# Designing a nanobody against a YceI family protein: a step-by-step review

The target is a YceI family protein from Bacteroidota, and the sequence used may be one domain of it. Members of this family typically fold into a lipocalin-like barrel. The binder is a nanobody. Residue numbers simply count along each chain, not by an antibody scheme.

Target sequence: MKSKSGWLTTLLLIAATSLVLAQQNVGGGQAKKWIISKNSSLSVNGTTNVNKFSCAVPNYDQVDTLTLSKSKTDNGIILSGSVTLSINAFDCHNSGMTSQLRKTLNEKQFPVLRIKFLSLNKMPVLNAKAEAITGLVEIKIAGVSKRFEVNYQITQTDQKNIRLLGSRYVNFSDFNLVPPSKLGGMIKARDQLSVDFQLNMTVMN

Starting binder sequence: QVQLQESGGGLVQPGGSLRLSCAASGTDYVPFMLGWYRQAPGKERELVASITRGGRTNYAESVEGRFTISRDNVKNTLYLQMNSLKPEDTAMYYCRDFDEDSWGQGTQVTVSS

The predicted pose of the binder on its target:
């Protein structure tokens, strides 16, 4: 006569592993997914002691998603996903400046810039009026990762289309970088940069 | 953290071919940029090839036309097809995830007559 205790022990072990795997899915409620369109862009804007500069990636050359959900454990708002760019995709509209940017960012060793989305401060109310929201991101440049609070403006212009504008000041020194200079130091970039991005996204379920 | 496991190295005669693989595990994302590096004895580690998630490639001049980098984003696996191998290609070959700055343990490629 088979003992049922051995089957209960096996089921408990299977159930325990299943519960652990299920609980690793921390998202609560129905998650919303947004596909990042290729016409999305990112720019880095700064100043020198004599002028301004702007370096941009005008198009996003892959398909990525952002996922918006509510945490079951603390009702926090999770925004997850990443925007990742090749440093060599930046164009400063001047070949000398573009080359200087790549050198300053140590592109040869660290060819990737990444913005990893972590959270929003509230659940967005998506409609035609732009809504100001903040959120936490992790920015990685030149092998250094740091967390920042980013200011967003989020608009849903129709049932399918969402635009997210993100903006944050950072410093070269936040990433252990030295601002570039020219002419023996007579022209120097300031430490502060503005990282600005526009994510044009489509809704999926 | 992503875990990277290389395979496919070995001993081959000049003019021969090998196919390296690197399985990426321990993550639920598909890395944006992956690449192969190599290090010969007494030399610094050098980039061999890289590839983005969208398929944009970059090759070192020394291997262009002979090596082909590719990836399978469903399996999360990186490949290096190495043709027309030369003795100077002898090295330990490493897989790198540029997003996390993670490295594999390496697989040895030896090209010897």
């Amino acid at each position: 006569m088979k003992s049922k205790s051995g089957w209960l022990t096996t089921l408990l072990l299977i159930a325990a592993t299943s519960l652990v795997l299920a609980q690793q899915n921390v998202g609560g409620g129905q998650a919303k997914k947004w596909i990042i369109s290729k016409n999305s862009s990112l720019s880095v804007n700064g100043t020198t002691n004599v002028n301004k500069f702007s370096c941009a990636v005008p198009n996003y050359d892959q398909v990525d998603t952002l996922t918006l959900s509510k945490s079951k454990t603390d009702n926090g708002i999770i925004l997850s996903g990443s925007v990742t760019l090749s440093i060599n995709a930046f164009d400063c509209h001047n070949s000398g400046m573009t080359s200087q940017l790549r050198k300053t960012l140590n592109e040869k060793q660290f060819p990737v810039l990444r913005i990893k989305f972590l959270s929003l401060n509230k659940m967005p109310v998506l409609n035609a009026k732009a809504e100001a929201i903040t959120g936490l991101v992790e920015i990685k440049i030149a092998g250094v990762s740091k967390r920042f609070e980013v200011n967003y403006q989020i608009t849903q212009t129709d049932q399918k289309n969402i635009r997210l504008l993100g903006s944050r000041y950072v410093n070269f020194s936040d990433f252990n970088l030295v601002p570039p200079s020219k002419l023996g130091g007579m022209i120097k970039a300031r430490d502060q940069l503005s990282v600005d991005f526009q994510l044009n996204m489509t809704v999926m379920n | 953290q992503v875990q990277l496991q290389e395979s496919g190295g070995g001993l081959v005669q000049p003019g021969g071919s090998l196919r390296l693989s690197c399985a990426a595990s321990g993550t639920d994302y598909v890395p944006f940029m992956l690449g192969w590096y190599r290090q010969a004895p007494g030399k610094e580690r050098e980039l061999v090839a890289s590839i983005t998630r969208g398929g944009r490639t970059n090759y070192a001049e020394s291997v262009e036309g002979r090596f082909t980098i590719s990836r399978d984003n469903v399996k999360n696996t990186l490949y290096l097809q190495m043709n027309s191998l030369k003795p100077e290609d002898t090295a330990m070959y490493y897989c790198r995830d540029f997003d996390e700055d993670s490295w594999g343990q390496g697989t040895q490629v030896t090209v010897s007559s």

The site on the target mixes three kinds of surface. Acidic D61 and D64 lie on one part, basic R114 and K140 on another, and F110, P111 and V112 form a greasy stretch. The polar residues Q62, T84, S86 and Q109 fill in around them.

In the starting design, the binder's CDR1 places F32 and M33 against the target, with M33 on P111 and V112. In CDR2, R53 pairs with the target's D64. CDR3 brings R96, F98, D99, E100 and D101, with E100 paired to R114 and D101 to K140.

All structures and effects below are computed, not measured, and real binding may turn out differently. Each step is tried on the template, meaning the best design so far.

## 1. F32->Y in CDR1

The first replacement, F32->Y, adds a hydroxyl to an aromatic side chain in the binder's CDR1. It is expected to help, and it becomes the template. F32 packs on the target's Q62, T84, L85, S86 and V112. Y32 keeps all of these but L85, and hydrogen-bonds to D61 and S86. Nearby, the binder's F98 now also touches V112. The likely reason is that tyrosine keeps the ring while offering a polar group to a partly polar patch.

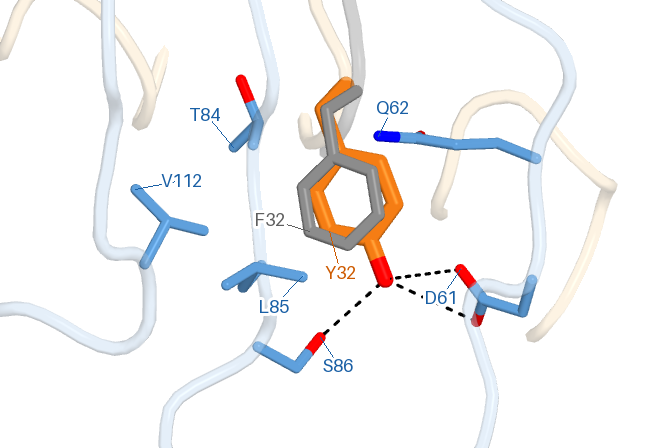
F32->Y in close-up, with the old side chain gray, the new one orange, and the target's D61, Q62, T84, L85, S86 and V112 blue. Here and below, any dashes link polar atoms that lie close in one sampled model; the discussion ignores those that don't recur across predictions.

## 2. D101->Y in CDR3

Here D101->Y exchanges a small acid in the binder's CDR3 for a large aromatic. The replacement is expected to hurt badly, so the template stays. D101 packs on the target's F110 and forms a salt bridge with K140. With Y101 the model settles on no reliable placement, so there are no new contacts to compare. Losing the negative charge facing K140 may be part of the cost.

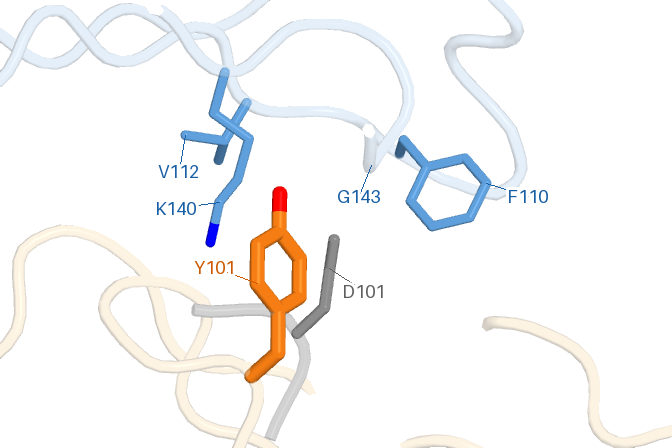
D101->Y, drawn with the target's F110, V112, K140 and G143.

## 3. R56->L in CDR2

R56->L puts a greasy side chain where the binder's CDR2 has a long, positive one. A large loss is expected, and the template is unchanged. R56 forms a salt bridge with the target's D61. Leucine has no charge to offer that acid, which probably matters here, since the model no longer finds a dependable pose.

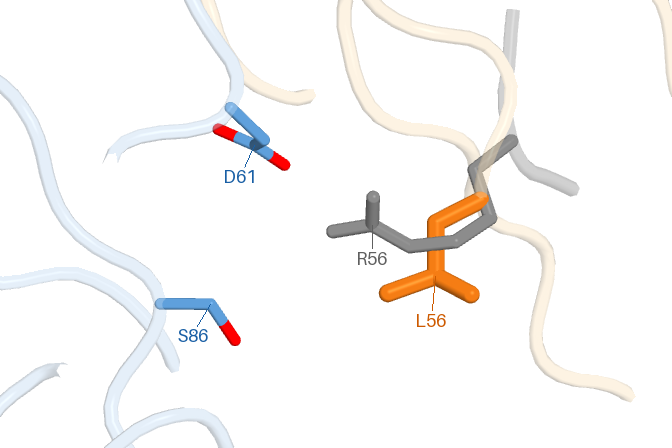
R56->L, drawn with the target's D61 and S86.

## 4. E100->R in CDR3

The replacement E100->R reverses the charge at a CDR3 position of the binder. It is expected to hurt, though less severely than the previous step, and is not carried forward. E100 makes a salt bridge with the target's R114, while R100 has only slight contact with it. The likely problem is one positive charge meeting another.

The whole pose also shifts. The binder's R96 and the backbone of D99 lose their hydrogen bonds to Q109 and K140, and Y32 leaves V112. New contacts from M33 to S86, and from Y37 and R45 to Q109, do not make up for this.

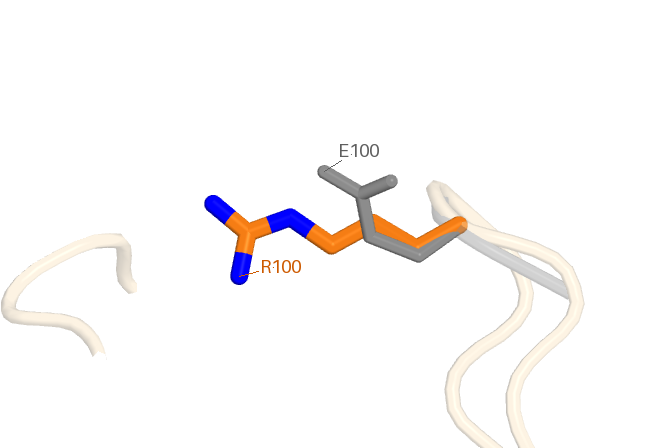
E100->R, with the earlier binder laid onto the new pose; no target residue is close enough to be drawn.

## 5. F98->W in CDR3

F98->W enlarges an aromatic side chain in the binder's CDR3. This is expected to hurt badly, and the template stays. F98 packs on the target's P111 and V112, yet W98 leaves the model without a trustworthy pose. Tryptophan is just as greasy, so its extra bulk is the likelier problem.

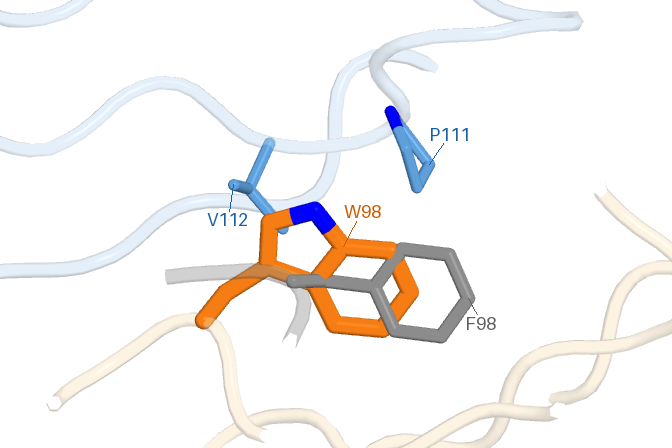
F98->W, drawn with the target's P111 and V112.

## 6. M33->E in CDR1

With M33->E, a greasy side chain in the binder's CDR1 becomes an acid. The expected effect is a large loss, and the template is kept. M33 packs on the target's P111 and V112, and E33 yields no reliable placement. A negative charge is probably poorly suited to that greasy surface.

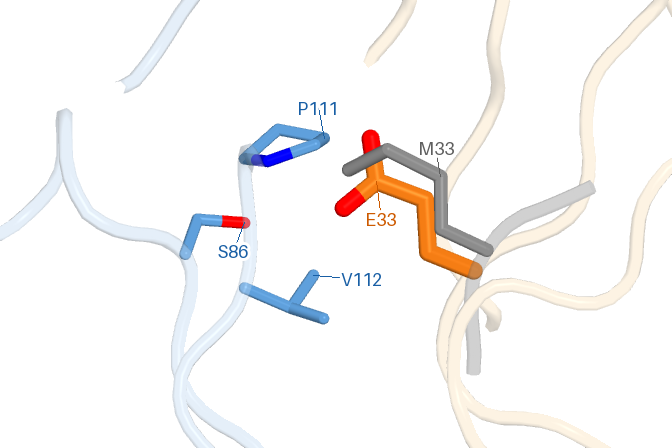
M33->E, drawn with the target's S86, P111 and V112.

## 7. D28->M in CDR1

D28->M trades an acid for a greasy side chain near the start of the binder's CDR1. It is expected to make next to no difference, and the template stays. Neither D28 nor M28 holds a lasting contact with the target, which fits the flat result.

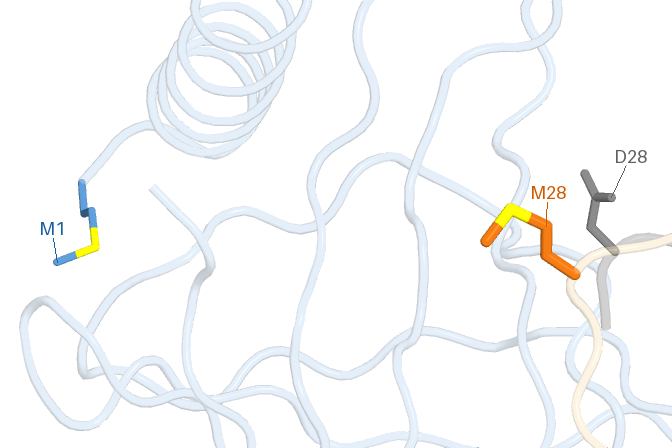
D28->M, drawn with the target's M1.

## 8. Y29->F in CDR1

Y29->F removes only a hydroxyl from an aromatic in the binder's CDR1. Even so, it is expected to hurt badly, and it is not adopted. Y29 has only marginal contact with the target's R114, and F29 gives no dependable pose. The contacts do not explain so large an effect.

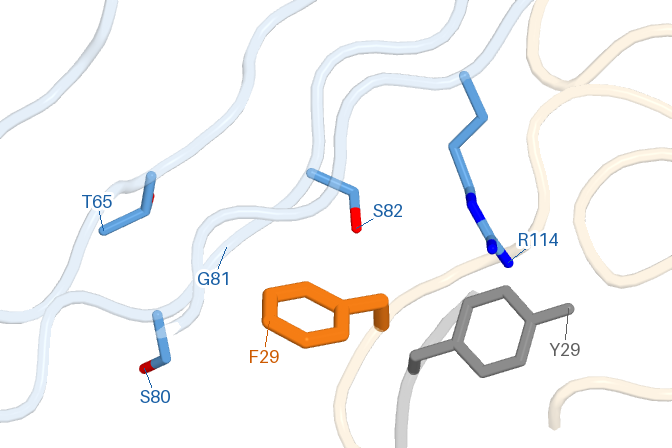
Y29->F, drawn with the target's T65, S80, G81, S82 and R114.

## 9. R56->F in CDR2

This step returns to CDR2 with R56->F, an aromatic in place of the binder's arginine. It is expected to hurt, though less than R56->L, and the template is unchanged. The salt bridge to the target's D61 disappears, and F56 finds no steady contact of its own. As with leucine, the missing positive charge is a likely cause.

Other contacts go too: Y32 to D61, and both the backbone of D99 and the side chain of D101 to K140. D99 gains a hydrogen bond to T84 and packing on R114.

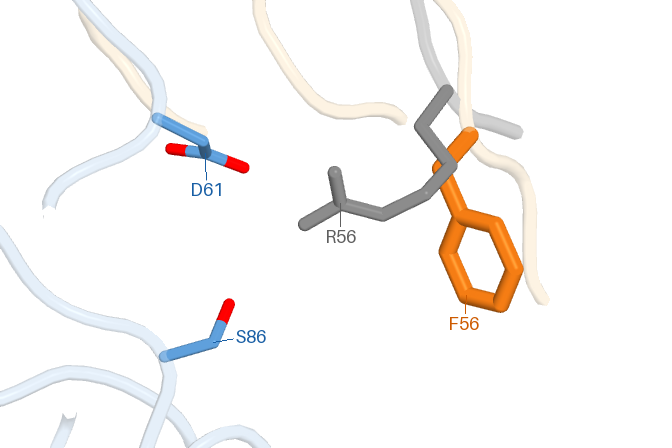
R56->F, drawn with the target's D61 and S86.

## 10. D101->I in CDR3

D101->I places a branched, greasy side chain at the CDR3 position where tyrosine was tried earlier. A large loss is expected, and the template stays. D101 still packs on the target's F110 and pairs with K140 in the template, while I101 leaves no reliable pose. Isoleucine cannot replace the charge facing K140, which may contribute.

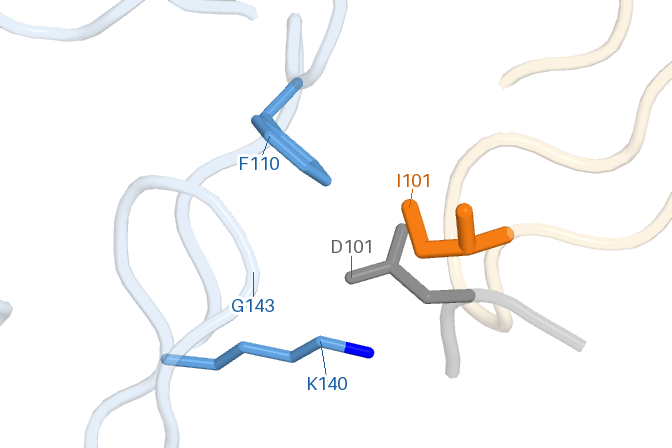
D101->I, drawn with the target's F110, K140 and G143.

## 11. F98->N in CDR3

F98->N substitutes a small polar side chain for the aromatic in the binder's CDR3. It is expected to help, and it becomes the template. N98 still packs on the target's P111 but gives up V112. Y32 also leaves V112, while M33 adds contact with S86. The count of contacts hardly accounts for the gain; a smaller side chain may simply fit better here, in keeping with the poor result for tryptophan.

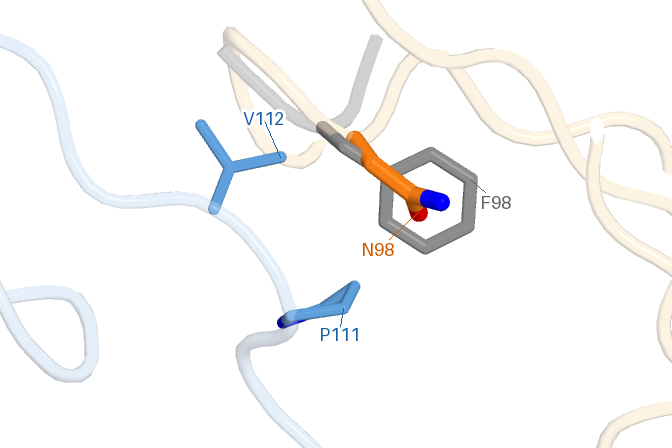
F98->N, drawn with the target's P111 and V112.

## 12. E100->Y in CDR3

In E100->Y, the binder's CDR3 acid gives way to a polar aromatic. The replacement is expected to hurt, so the template is kept. E100's salt bridge with the target's R114 becomes packing on the same residue, and the backbone of D99 adds a hydrogen bond to R114. Contact survives, but the charge pairing does not, which is the probable cost.

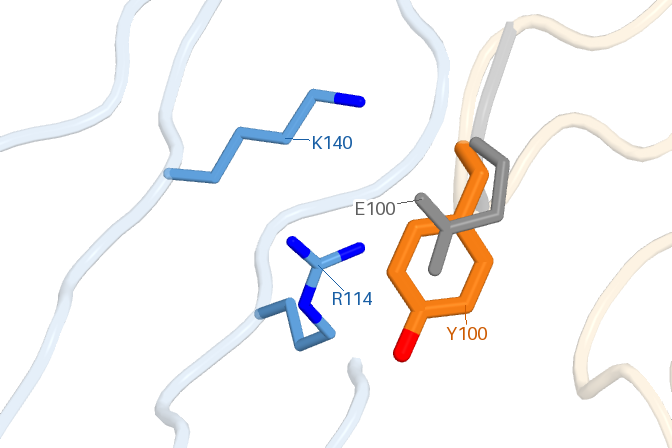
E100->Y, drawn with the target's R114 and K140.

## 13. E100->F in CDR3

E100->F tests an aromatic without the hydroxyl at the same position. It is expected to hurt badly, more than tyrosine did, and the template stays. F100 also packs on the target's R114 in place of the salt bridge. Loss of the negative charge again fits the direction of the effect, but the contacts do not show why phenylalanine fares so much worse than tyrosine.

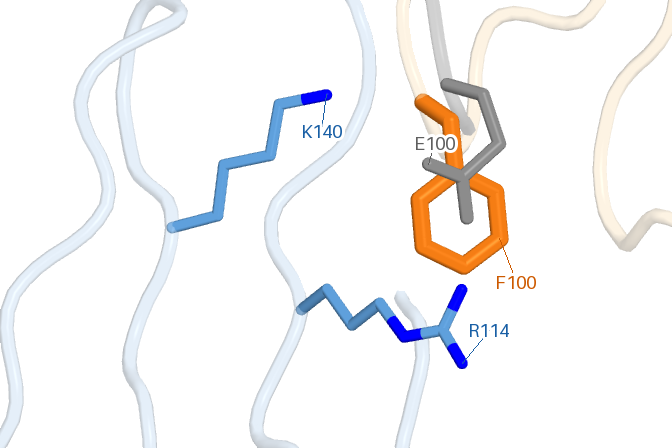
E100->F, drawn with the target's R114 and K140.

## 14. R96->H in CDR3

R96->H shortens a basic side chain at the beginning of the binder's CDR3. It is expected to hurt badly and is not carried forward. R96 hydrogen-bonds to the backbone of the target's Q109, whereas H96 gives no dependable pose. Histidine's shorter reach may be the difficulty.

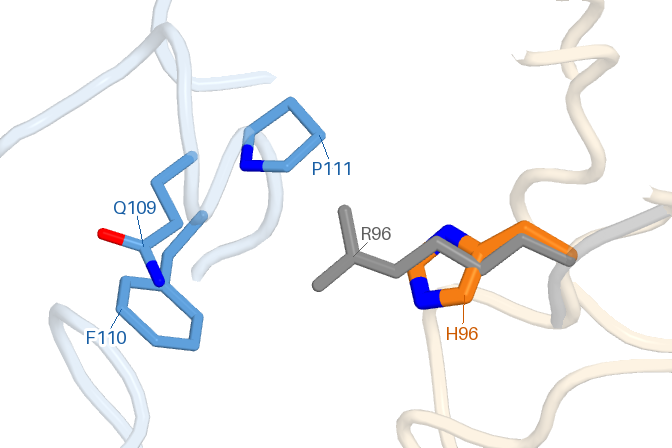
R96->H, with the variant laid onto the earlier design's pose and the target's Q109, F110 and P111 drawn.

## 15. D101->Y in CDR3, on the current template

D101->Y is tried again, now with N98 in the template instead of F98. This time it is expected to help, and it becomes the template. Y101 packs on the target's F110, P111 and K140 and hydrogen-bonds to the backbone of V112. The salt bridge from D101 to K140 is gone, but E100 now pairs with K140 as well as R114. R53 also packs on Q62.

N98 is the only difference from the template of the first attempt, so the value of Y101 appears to depend on it. Less bulk at 98 may make room for the tyrosine.

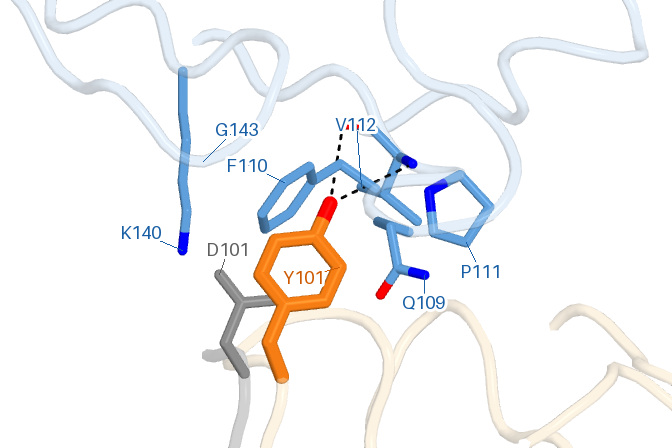
D101->Y on the N98 template, drawn with the target's Q109, F110, P111, V112, K140 and G143.

## 16. N58->K in CDR2

N58->K brings a long, positive side chain to the edge of the binder's CDR2. It is expected to leave binding about where it was, and the template stays. N58 has only faint contact with the target's N88. K58 forms a salt bridge with E107, but R53 loses its packing on Q62, and the two changes may offset each other.

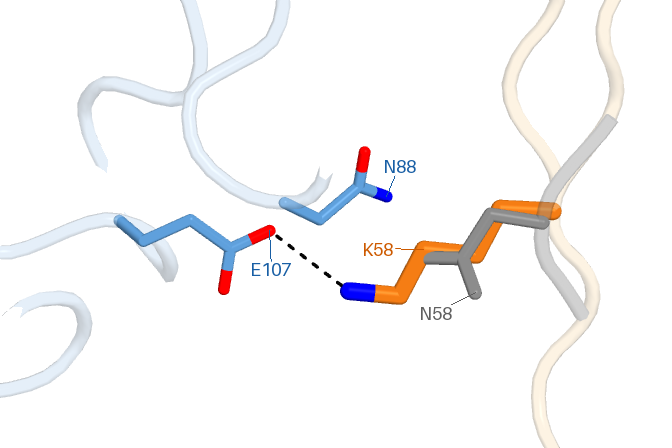
N58->K, drawn with the target's N88 and E107.

## The final design

The best design carries F32->Y + F98->N + D101->Y, and is expected to be a large improvement on the start.

Final binder sequence: QVQLQESGGGLVQPGGSLRLSCAASGTDYVPYMLGWYRQAPGKERELVASITRGGRTNYAESVEGRFTISRDNVKNTLYLQMNSLKPEDTAMYYCRDNDEYSWGQGTQVTVSS

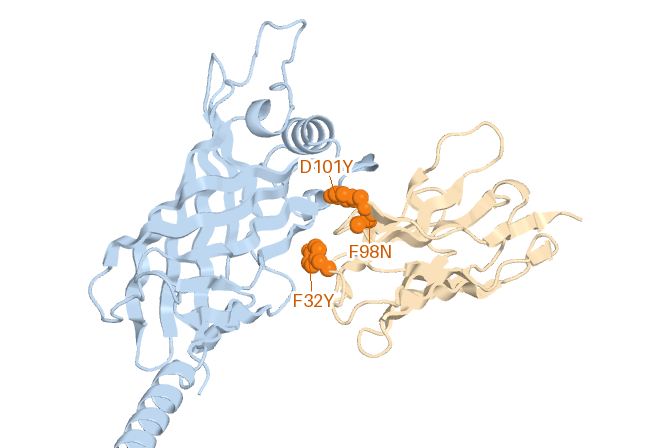
The whole final complex, with the target pale blue, the binder pale orange, and the side chains that differ from the start as orange spheres.

## What this target wants from a binder

The predictions favor a binder that matches the site's charges and keeps its greasy contacts modest in size. Near the target's D61 and D64, positive side chains suit: R56 pairs with D61, and both uncharged replacements there are expected to hurt. R53 pairs with D64 but was never varied. Near R114 and K140, position 100 wants an acid, since arginine, tyrosine and phenylalanine all fare worse.

At position 32, an aromatic with a hydroxyl serves better than one without, reaching D61 and S86. Position 33 sits on P111 and V112 and favors greasy methionine over an acid. R96, bonded to the backbone of Q109, is best left alone, as is Y29, though the reason for the latter is unclear.

Positions 98 and 101 should be considered together. At 98, small asparagine is favored over phenylalanine, and tryptophan is best avoided. At 101, tyrosine is favored beside N98 but not beside F98; isoleucine fails beside F98 and is untested with N98. Positions 28 and 58 offer little in the replacements tried, even when a new salt bridge forms.